Side-chain swaps in a nanobody against a Natrialba DUF7344 protein

The target was a DUF7344 domain-containing protein from Natrialba, possibly a single domain of it.

Target sequence: MPGSEASNLSRETIYSLFSDRRRRYLLSRLCETRRLTVSTLAGELAERERADGGPDHLSVRREIEIALVHDHLPRLAHCRVLEYTTHDDEIVVTRTFDGESGLLDDLEVMLGTE

Starting nanobody, numbered sequentially along the chain: QVQLQESGGGLVAAGGSLRLSCAASGNIDDILIEGWYRQAPGKERELVASISILNIIKYADSVKGRFTISRDNAKNTVYLAMASLKPEDTAVYYCAALDIPGVMRKGFLRGEYTYWGQGTQVTVSS

Computed backbone of the complex, before any changes:
Amino acid sequence: MPGSEASNLSRETIYSLFSDRRRRYLLSRLCETRRLTVSTLAGELAERERADGGPDHLSVRREIEIALVHDHLPRLAHCRVLEYTTHDDEIVVTRTFDGESGLLDDLEVMLGTE
Amino acid sequence: QVQLQESGGGLVAAGGSLRLSCAASGNIDDILIEGWYRQAPGKERELVASISILNIIKYADSVKGRFTISRDNAKNTVYLAMASLKPEDTAVYYCAALDIPGVMRKGFLRGEYTYWGQGTQVTVSS
Repeated sequence: MPGSEASNLSRETIYSLFSDRRRRYLLSRLCETRRLTVSTLAGELAERERADGGPDHLSVRREIEIALVHDHLPRLAHCRVLEYTTHDDEIVVTRTFDGESGLLDDLEVMLGTE
Repeated sequence: QVQLQESGGGLVAAGGSLRLSCAASGNIDDILIEGWYRQAPGKERELVASISILNIIKYADSVKGRFTISRDNAKNTVYLAMASLKPEDTAVYYCAALDIPGVMRKGFLRGEYTYWGQGTQVTVSS
């Protein structure tokens, strides 16, 4: 049964990575830029959500920062796709996957052969 | 919940080009991967090209260098640009998508896609 259990963990990992719009954005940005700050990410997310018809209140940016620090970053670090540390009073997020290949391998397993 | 509509198939001479389009509508936010498959008469359906939400692209060996997959996020449309077409490329081409509910489905197997278009015929004459 180990292969079946590993497959179930892989599906849960896919869900954890891609089930949330903010997490998908974060992963896409880390594919482009190895290191980012929470401040930069929160600002970008707030602007994207405003452009999509969401509120443009300053509290939205703060809400996103809180969600990144207390939910998204711990979840993604548990999946081993990033690390985050404090540097110069900023929280710095660094991707730990080697480009896109690790995530591609996981997606290829879910899609089958080749 | 997701509808896929292919277009752009037809008859073309060998060496010619076609561009297939796959427009997605409905609950498209959870799509992880979109792809093109083809099936020739008497053969099994095979992957031609796929593109993930992270823009990771894969091609079948038989089409590398001749086919290009791309995505226009503003139009929710995936394209397959086919160049240097050969008679062996003759098939029904299908757009397919896999979404998060599909991956989480009890009994999900690798190679399963949740949504399929109706197919569009590509015929390459010699």

All structures and binding effects described here were predicted by computation, and none was measured in a laboratory.

The first mutant of the nanobody was Lys58His + Ile100Met + Arg110Met + Gly111Val. Lys58 had hydrogen-bonded to the backbone of target Glu114, Ile100 lay against target Phe18 and Ser19, Arg110 against target Val109 and Met110, and Gly111 made a backbone hydrogen bond with target Leu111. The mutant was predicted to bind worse. It could not be placed reliably on the target, so the cause was unclear, and the starting sequence remained the working design.

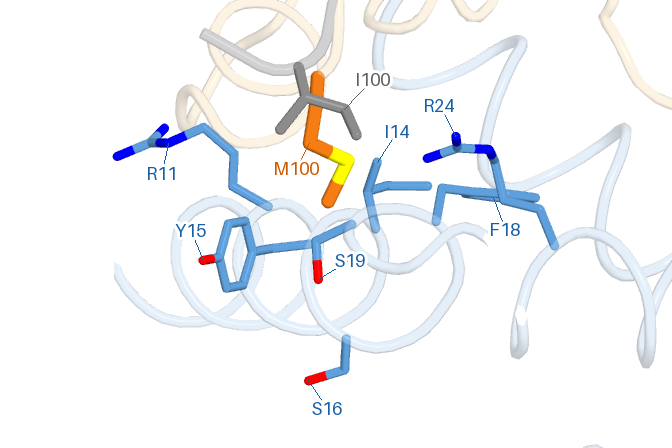
Ile100Met laid onto the earlier pose near target Tyr15, Phe18 and Ser19, with the old side chain gray, the new one orange and target residues blue. The close-ups each come from a single predicted structure, whose polar contacts are dashed; only those that persist from model to model count as bonds in the text.

Next came Ile53Pro + Leu98Asp + Ile100Val + Phe108Met. The old side chains had touched target Phe18 and Arg24 (Ile53), Leu111 (Leu98), Phe18 and Ser19 (Ile100), and Met110 (Phe108). The calculation disfavored this set and gave no dependable pose. A charge beside a target leucine or a proline constraining CDR2 could have been responsible.

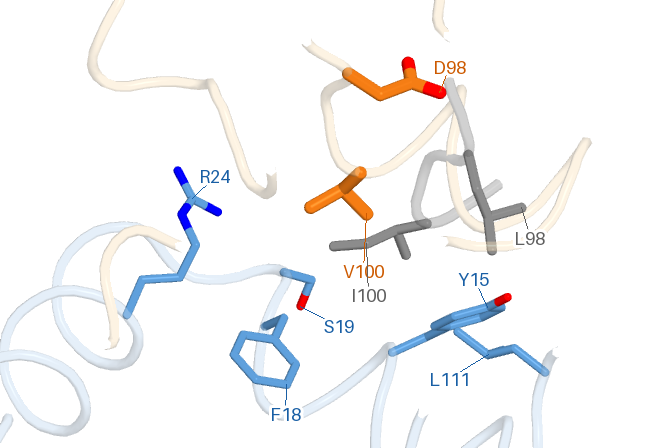
Ile100Val and Leu98Asp with target Tyr15, Phe18, Ser19 and Leu111.

Asn55Arg + Ile56His + Val103Ile + Met104Leu changed CDR2 and CDR3 together. Asn55 had no lasting contact, and Ile56 rested on target Leu104. Val103 touched target Arg11, Ile14 and Met110, while Met104 touched target Arg11 and Tyr15. These swaps were expected to enhance affinity greatly, and all became part of the working design.

In the shifted pose, Arg55 formed a salt bridge with target Glu32 and a hydrogen bond with Ser28, and His56 lay against the target loop at Ser101 and Gly102. Ile103 packed against target Arg11, Tyr15 and Leu107 and made a backbone hydrogen bond to Arg11, while binder Leu104 touched target Arg11, Glu12 and Tyr15. Elsewhere, Asp29 gained a salt bridge to target Arg24 and Phe108 reached target Leu107 and Leu111, although Ile33 and Leu98 left that Leu111. A long cation pairing with an acid from a previously idle position plausibly helped, but no swap could be credited alone.

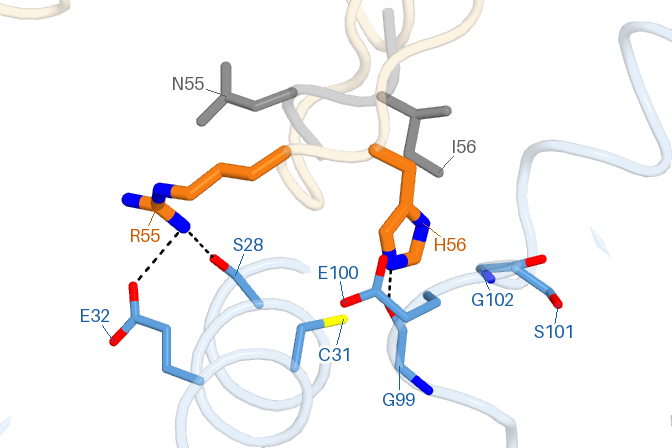
Ile56His and Asn55Arg with target Ser28, Glu32, Ser101 and Gly102.

In Ile33Ala + Leu54Met, the original Ile33 had touched target Leu107, and Leu54 had nestled among target Phe18, Leu27, Ser28, Cys31 and Leu104. By the model, the pair was much less likely to bind, and no trustworthy complex emerged. Alanine may have left a gap, or flexible methionine may have fitted the hydrophobic patch less well than leucine.

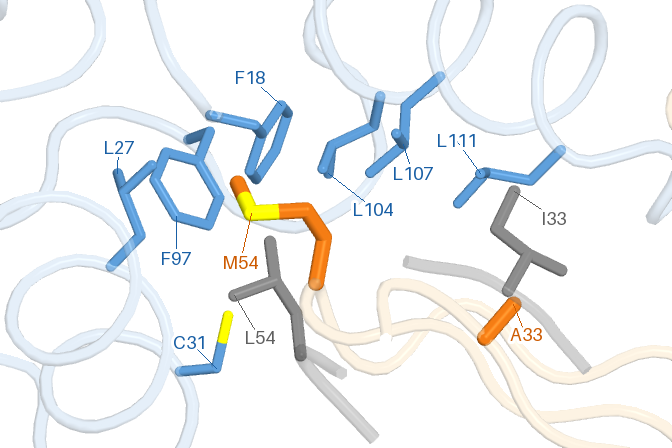
Leu54Met and Ile33Ala with target Phe18, Leu27, Cys31, Leu104 and Leu107.

The following mutant was Ile53Phe + Ile103Leu + Phe108Tyr + Leu109Thr. Ile53 had lain on target Phe18 and Arg24, and Ile103 on target Arg11, Tyr15 and Leu107. Phe108 contacted target Arg11, Leu107, Met110 and Leu111, Leu109 contacted target Arg11 and Glu114, and their backbones hydrogen-bonded to the target's tail, Gly112 to Glu114. The mutant was predicted to bind far worse. The pose moved, and although Phe53 kept the same partners, Leu103 touched only target Ile14, Tyr108 merely grazed target Met110, and Thr109 held no steady contact. Losing this CDR3 grip probably outweighed a new hydrogen bond from His56 to target Glu108.

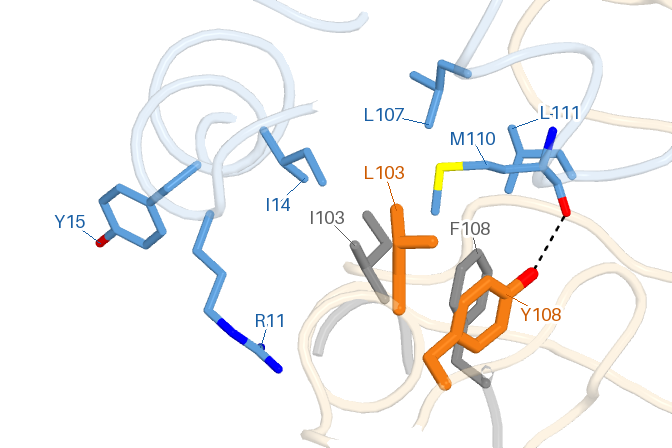
Ile103Leu and Phe108Tyr with target Arg11, Ile14, Tyr15, Leu107 and Met110.

Asp29His + His56Gln + Ile103Phe + Leu104Val involved all three loops. Asp29 had formed salt bridges with target Arg21 and Arg24, His56 met target Ser101 and Gly102, and Ile103 and binder Leu104 shared target Arg11 and Tyr15. The calculation strongly disfavored the combination and left its placement uncertain. Removing the acid that faced the arginines was one plausible cost.

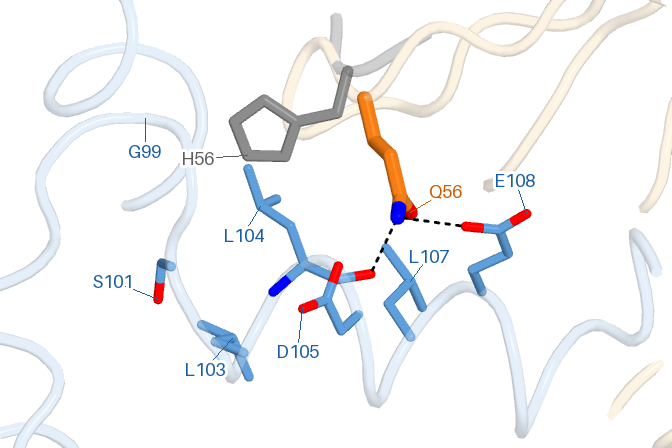
His56Gln with target Gly99, Ser101, Leu104 and Asp105.

Leu32Ser + Ile33Ser + Leu54Ile + Ile100Met replaced side chains that had touched target Phe18 (Leu32), Leu107 (Ile33), the patch around Leu27 (Leu54), and Tyr15, Ser19 and Arg24 (Ile100). A large reduction in affinity was expected. There was no reliable pose to inspect, but small polar serines would probably have covered the hydrophobic surface poorly.

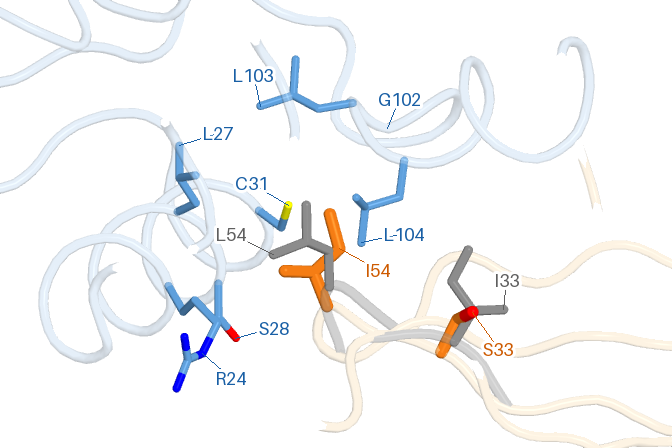
Leu54Ile and Ile33Ser laid onto the earlier pose near target Leu27, Ser28, Cys31 and Leu104.

Then came Arg55His + Phe108Tyr + Leu109Thr + Tyr113Asn. Arg55 had engaged target Ser28 and Glu32, Phe108 and Leu109 held the target's C-terminal end, and Tyr113 leaned on target Leu111. This mutant was predicted to bind much worse, with no settled pose. It may have weakened the salt bridge and the CDR3 packing at once.

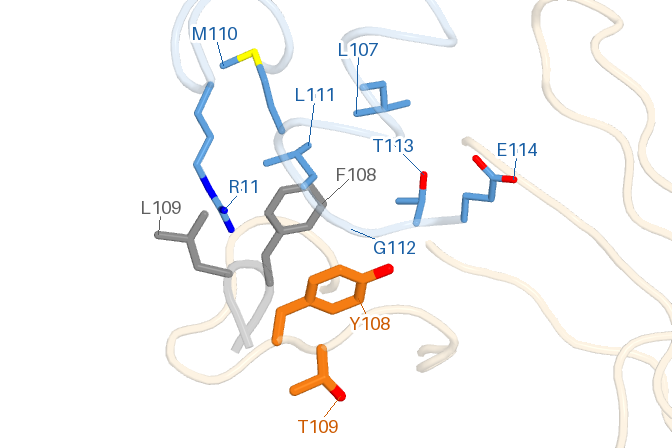
Phe108Tyr and Leu109Thr with target Arg11, Leu107, Met110, Leu111 and Glu114.

His56Ile + Phe108Tyr restored the starting residue where His56 had met target Ser101 and Gly102, and added a hydroxyl to the ring lying against target Leu107, Met110 and Leu111. The model rated it far less likely to bind and could not position it with confidence. The hydroxyl may have suited those nonpolar neighbors badly, though losing the histidine could equally have mattered.

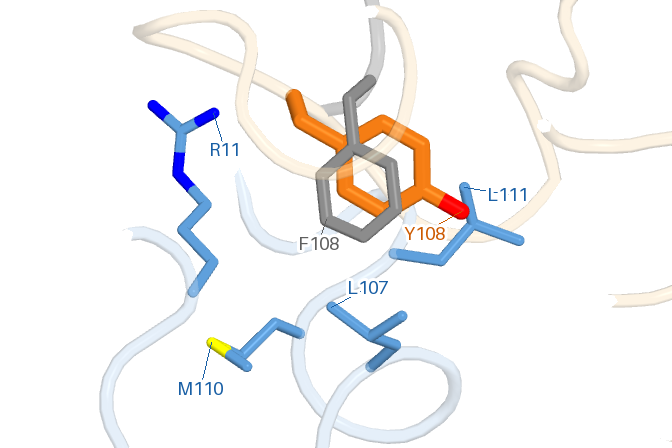
Phe108Tyr laid onto the earlier pose near target Arg11, Leu107, Met110 and Leu111.

Another mutant combined Asp30Gln + Ile100Ser + Leu109Asn + Gly111Tyr. Asp30 had paired with target Arg24, Ile100 touched target Tyr15, Ser19 and Arg24, Leu109 ran along the target's tail, and Gly111 brushed target Leu111 and Gly112. It was heavily disfavored by the calculation. With no credible pose, lost hydrophobic packing and crowding at the former glycine remained only possible explanations.

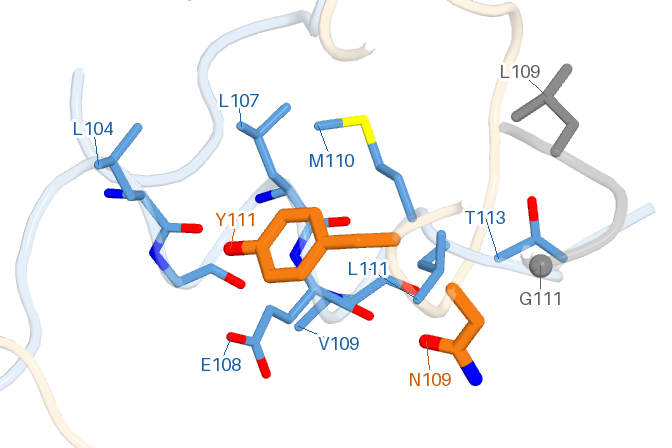
Leu109Asn and Gly111Tyr laid onto the earlier pose near target Glu108, Met110, Leu111 and Thr113.

Ser50Gln + Arg55Leu altered CDR2, where Ser50 had hydrogen-bonded to target Glu108 and Arg55 had bridged to target Glu32. The swaps were expected to reduce affinity sharply, and the complex was poorly defined. Leucine could supply neither charge nor a side-chain hydrogen bond, and glutamine may have been too long for the serine's place.

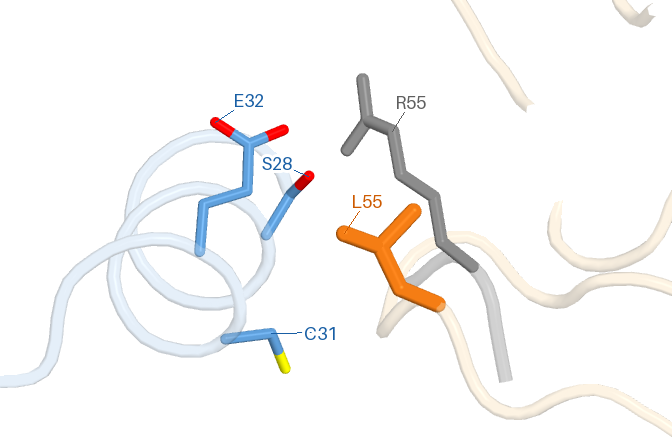
Arg55Leu with target Ser28, Cys31 and Glu32.

His56Ile + Lys58Asn + Ile103Val + Leu104Met returned three positions to their starting residues while keeping Arg55. His56 had lain on the target's Ser101 loop, Lys58 formed a salt bridge with target Glu108, and Ile103 and binder Leu104 packed around target Arg11 and Tyr15. Predicted binding was far worse. In a shifted pose, Ile56 moved to target Leu104 and Glu108, and Asn58 hydrogen-bonded to target Glu108 and Thr113. Val103 kept only its backbone bond to target Arg11, and Met104 did not reach target Glu12. Asp29 also lost its bridge to target Arg24, and Phe108 left target Leu107. Arg55 was apparently not enough to hold the earlier arrangement.

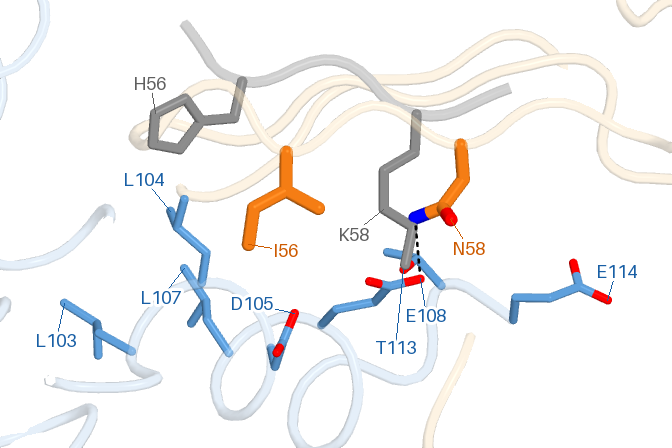
His56Ile and Lys58Asn with target Leu104, Glu108 and Thr113.

In Arg55His + Tyr113Met, the outgoing arginine had contacted target Ser28 and Glu32, and the tyrosine target Leu111. By the model, binding became much less likely, and no convincing pose was found. Histidine, shorter and mostly neutral, probably could not sustain the salt bridge, although the tyrosine swap may have contributed.

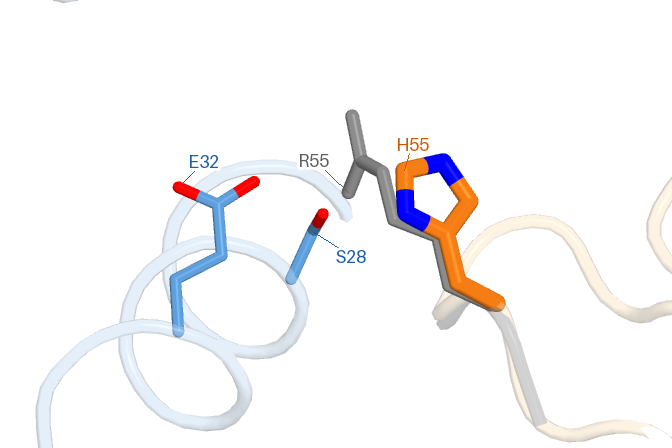
Arg55His laid onto the earlier pose near target Ser28 and Glu32.

Ile100Val + Ile103Leu + Phe108Tyr + Leu109Thr lay wholly within CDR3. The old isoleucines had flanked target Tyr15, while Phe108 and Leu109 had gripped the target from Leu107 to Glu114. The calculation strongly disfavored the mutant and could not dock it reliably. It shared its swaps at 103, 108 and 109 with the earlier mutant whose CDR3 had loosened, which suggested that the trouble lay among them.

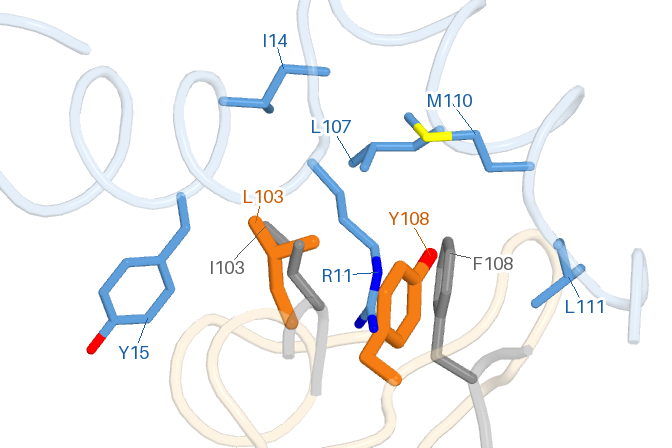
Phe108Tyr and Ile103Leu laid onto the earlier pose near target Arg11, Tyr15, Leu107 and Met110.

Next was Ile53Leu + Ile100Val. Ile53 had packed against target Phe18 and Arg24, and Ile100 against target Tyr15, Ser19 and Arg24. This pair was predicted to bind better and was carried into the working design. Leu53 kept the same partners, while Val100 touched target Tyr15, Phe18 and Ser19, and Asp30 lost its salt bridge to target Arg24. The reshaped aliphatic pair may have fitted more comfortably around target Phe18. Ile100Val had also appeared in two disfavored mutants, so its effect either depended on its neighbors or had been masked by other swaps.

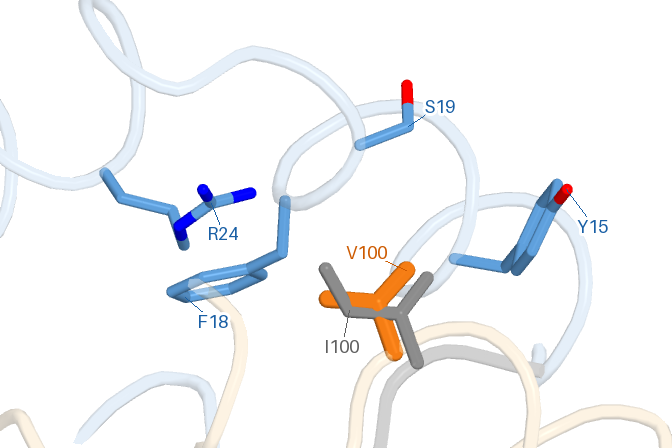
Ile100Val with target Tyr15, Phe18, Ser19 and Arg24.

Asp29Tyr + Tyr113Arg replaced the acid that bridged target Arg21 and Arg24 and the ring that rested on target Leu111. Affinity was expected to fall steeply, and the binding position was uncertain. Lost charge pairing was a likely contributor, as was a cation placed beside a leucine.

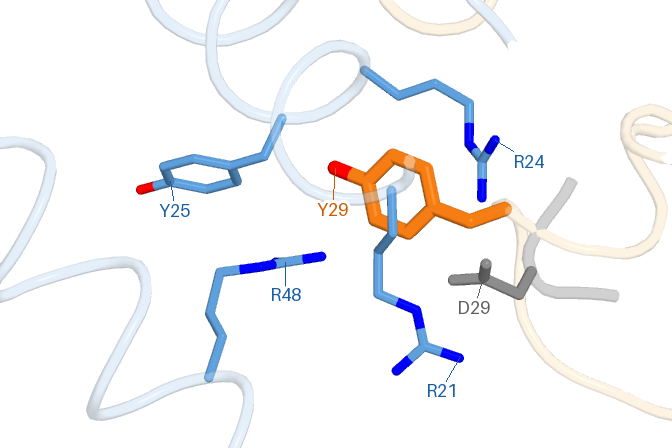
Asp29Tyr laid onto the earlier pose near target Arg21, Arg24, Tyr25 and Arg48.

Leu53Met + Val100Ile + Leu104Pro + Gly111Ser followed. Leu53 and Val100 had shared target Phe18, binder Leu104 touched target Arg11, Glu12 and Tyr15, and Gly111 lightly met target Leu111 and Gly112. The mutant was predicted to bind far worse. Met53 and Ile100 both packed on target Phe18 and Arg24, but Pro104 and Ser111 made no lasting contact, and Ile103 lost its backbone bond to target Arg11. Asp29 traded target Arg24 for Arg48, coming close to the like-charged target Asp52, while Asp30 regained its bridge to Arg24. Proline may have distorted the CDR3 tip.

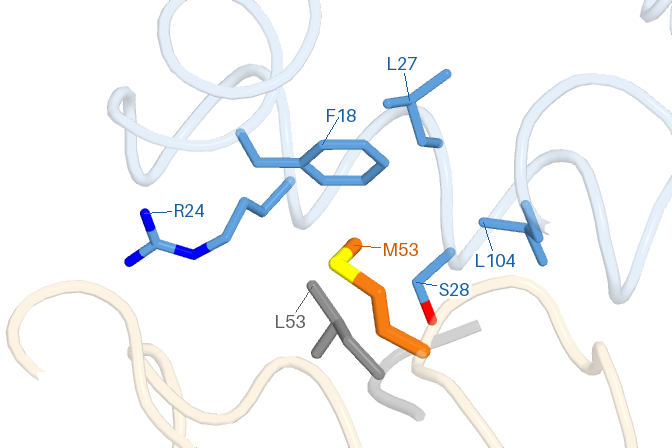
Leu53Met with target Phe18, Arg24, Leu27 and Ser28.

In Leu53Tyr + Leu104Ile, the first leucine had touched target Phe18 and Arg24, and the second target Arg11, Glu12 and Tyr15. The model found this mutant much less likely to bind and offered no firm pose. A bulky ring at 53 or branching next to the backbone at 104 may have spoiled the fit.

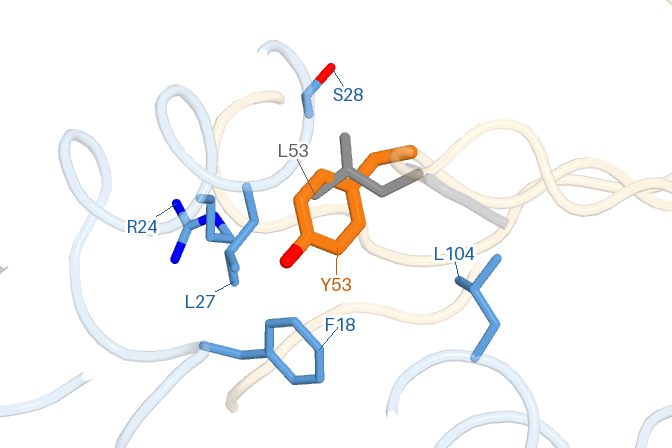
Leu53Tyr with target Phe18, Arg24, Leu27 and Ser28.

The best design overall carried Ile53Leu + Asn55Arg + Ile56His + Ile100Val + Val103Ile + Met104Leu. It was predicted to bind far better than the start, with moderate confidence in the modelled interface.

Final sequence: QVQLQESGGGLVAAGGSLRLSCAASGNIDDILIEGWYRQAPGKERELVASISLLRHIKYADSVKGRFTISRDNAKNTVYLAMASLKPEDTAVYYCAALDVPGILRKGFLRGEYTYWGQGTQVTVSS

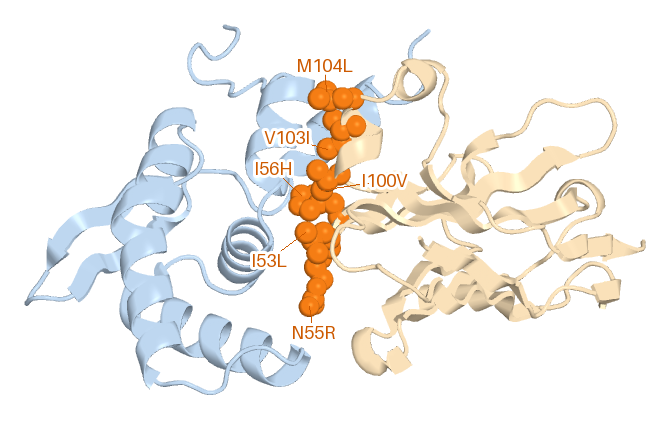
The final complex, with the target pale blue, the nanobody pale orange and the side chains that differ from the start as orange spheres.

For this target, the predictions favored a hydrophobic center ringed by matching polar groups. Binder Leu32, Leu53, Leu54 and Val100 surrounded target Phe18, with Leu54 reaching on to target Leu27, Cys31, Leu103 and Leu104. In CDR3, aliphatic Ile103 and Leu104 covered target Arg11 and Tyr15, Phe108 and Tyr113 supplied rings against target Leu111, and the backbones of Phe108 and Leu109 bonded to the target's tail. At the rim, the calculation favored an acid at binder 29 facing target Arg21 and Arg24, arginine at 55 facing target Glu32, and a small serine at 50 facing target Glu108. Histidine at 56 ended up hydrogen-bonded to target Asp105 and the backbone of Gly99 and Glu100. The Asp30 salt bridge appeared dispensable.

The predictions disfavored mutants that removed the charge at binder 29 or 55, put small or polar residues at 32, 33 or 109, placed aromatic rings at 53 or proline at 53 or 104, or carried tyrosine at 108. Every swap was made in combination, so these preferences were inferred from groups of changes and were not established for any residue alone.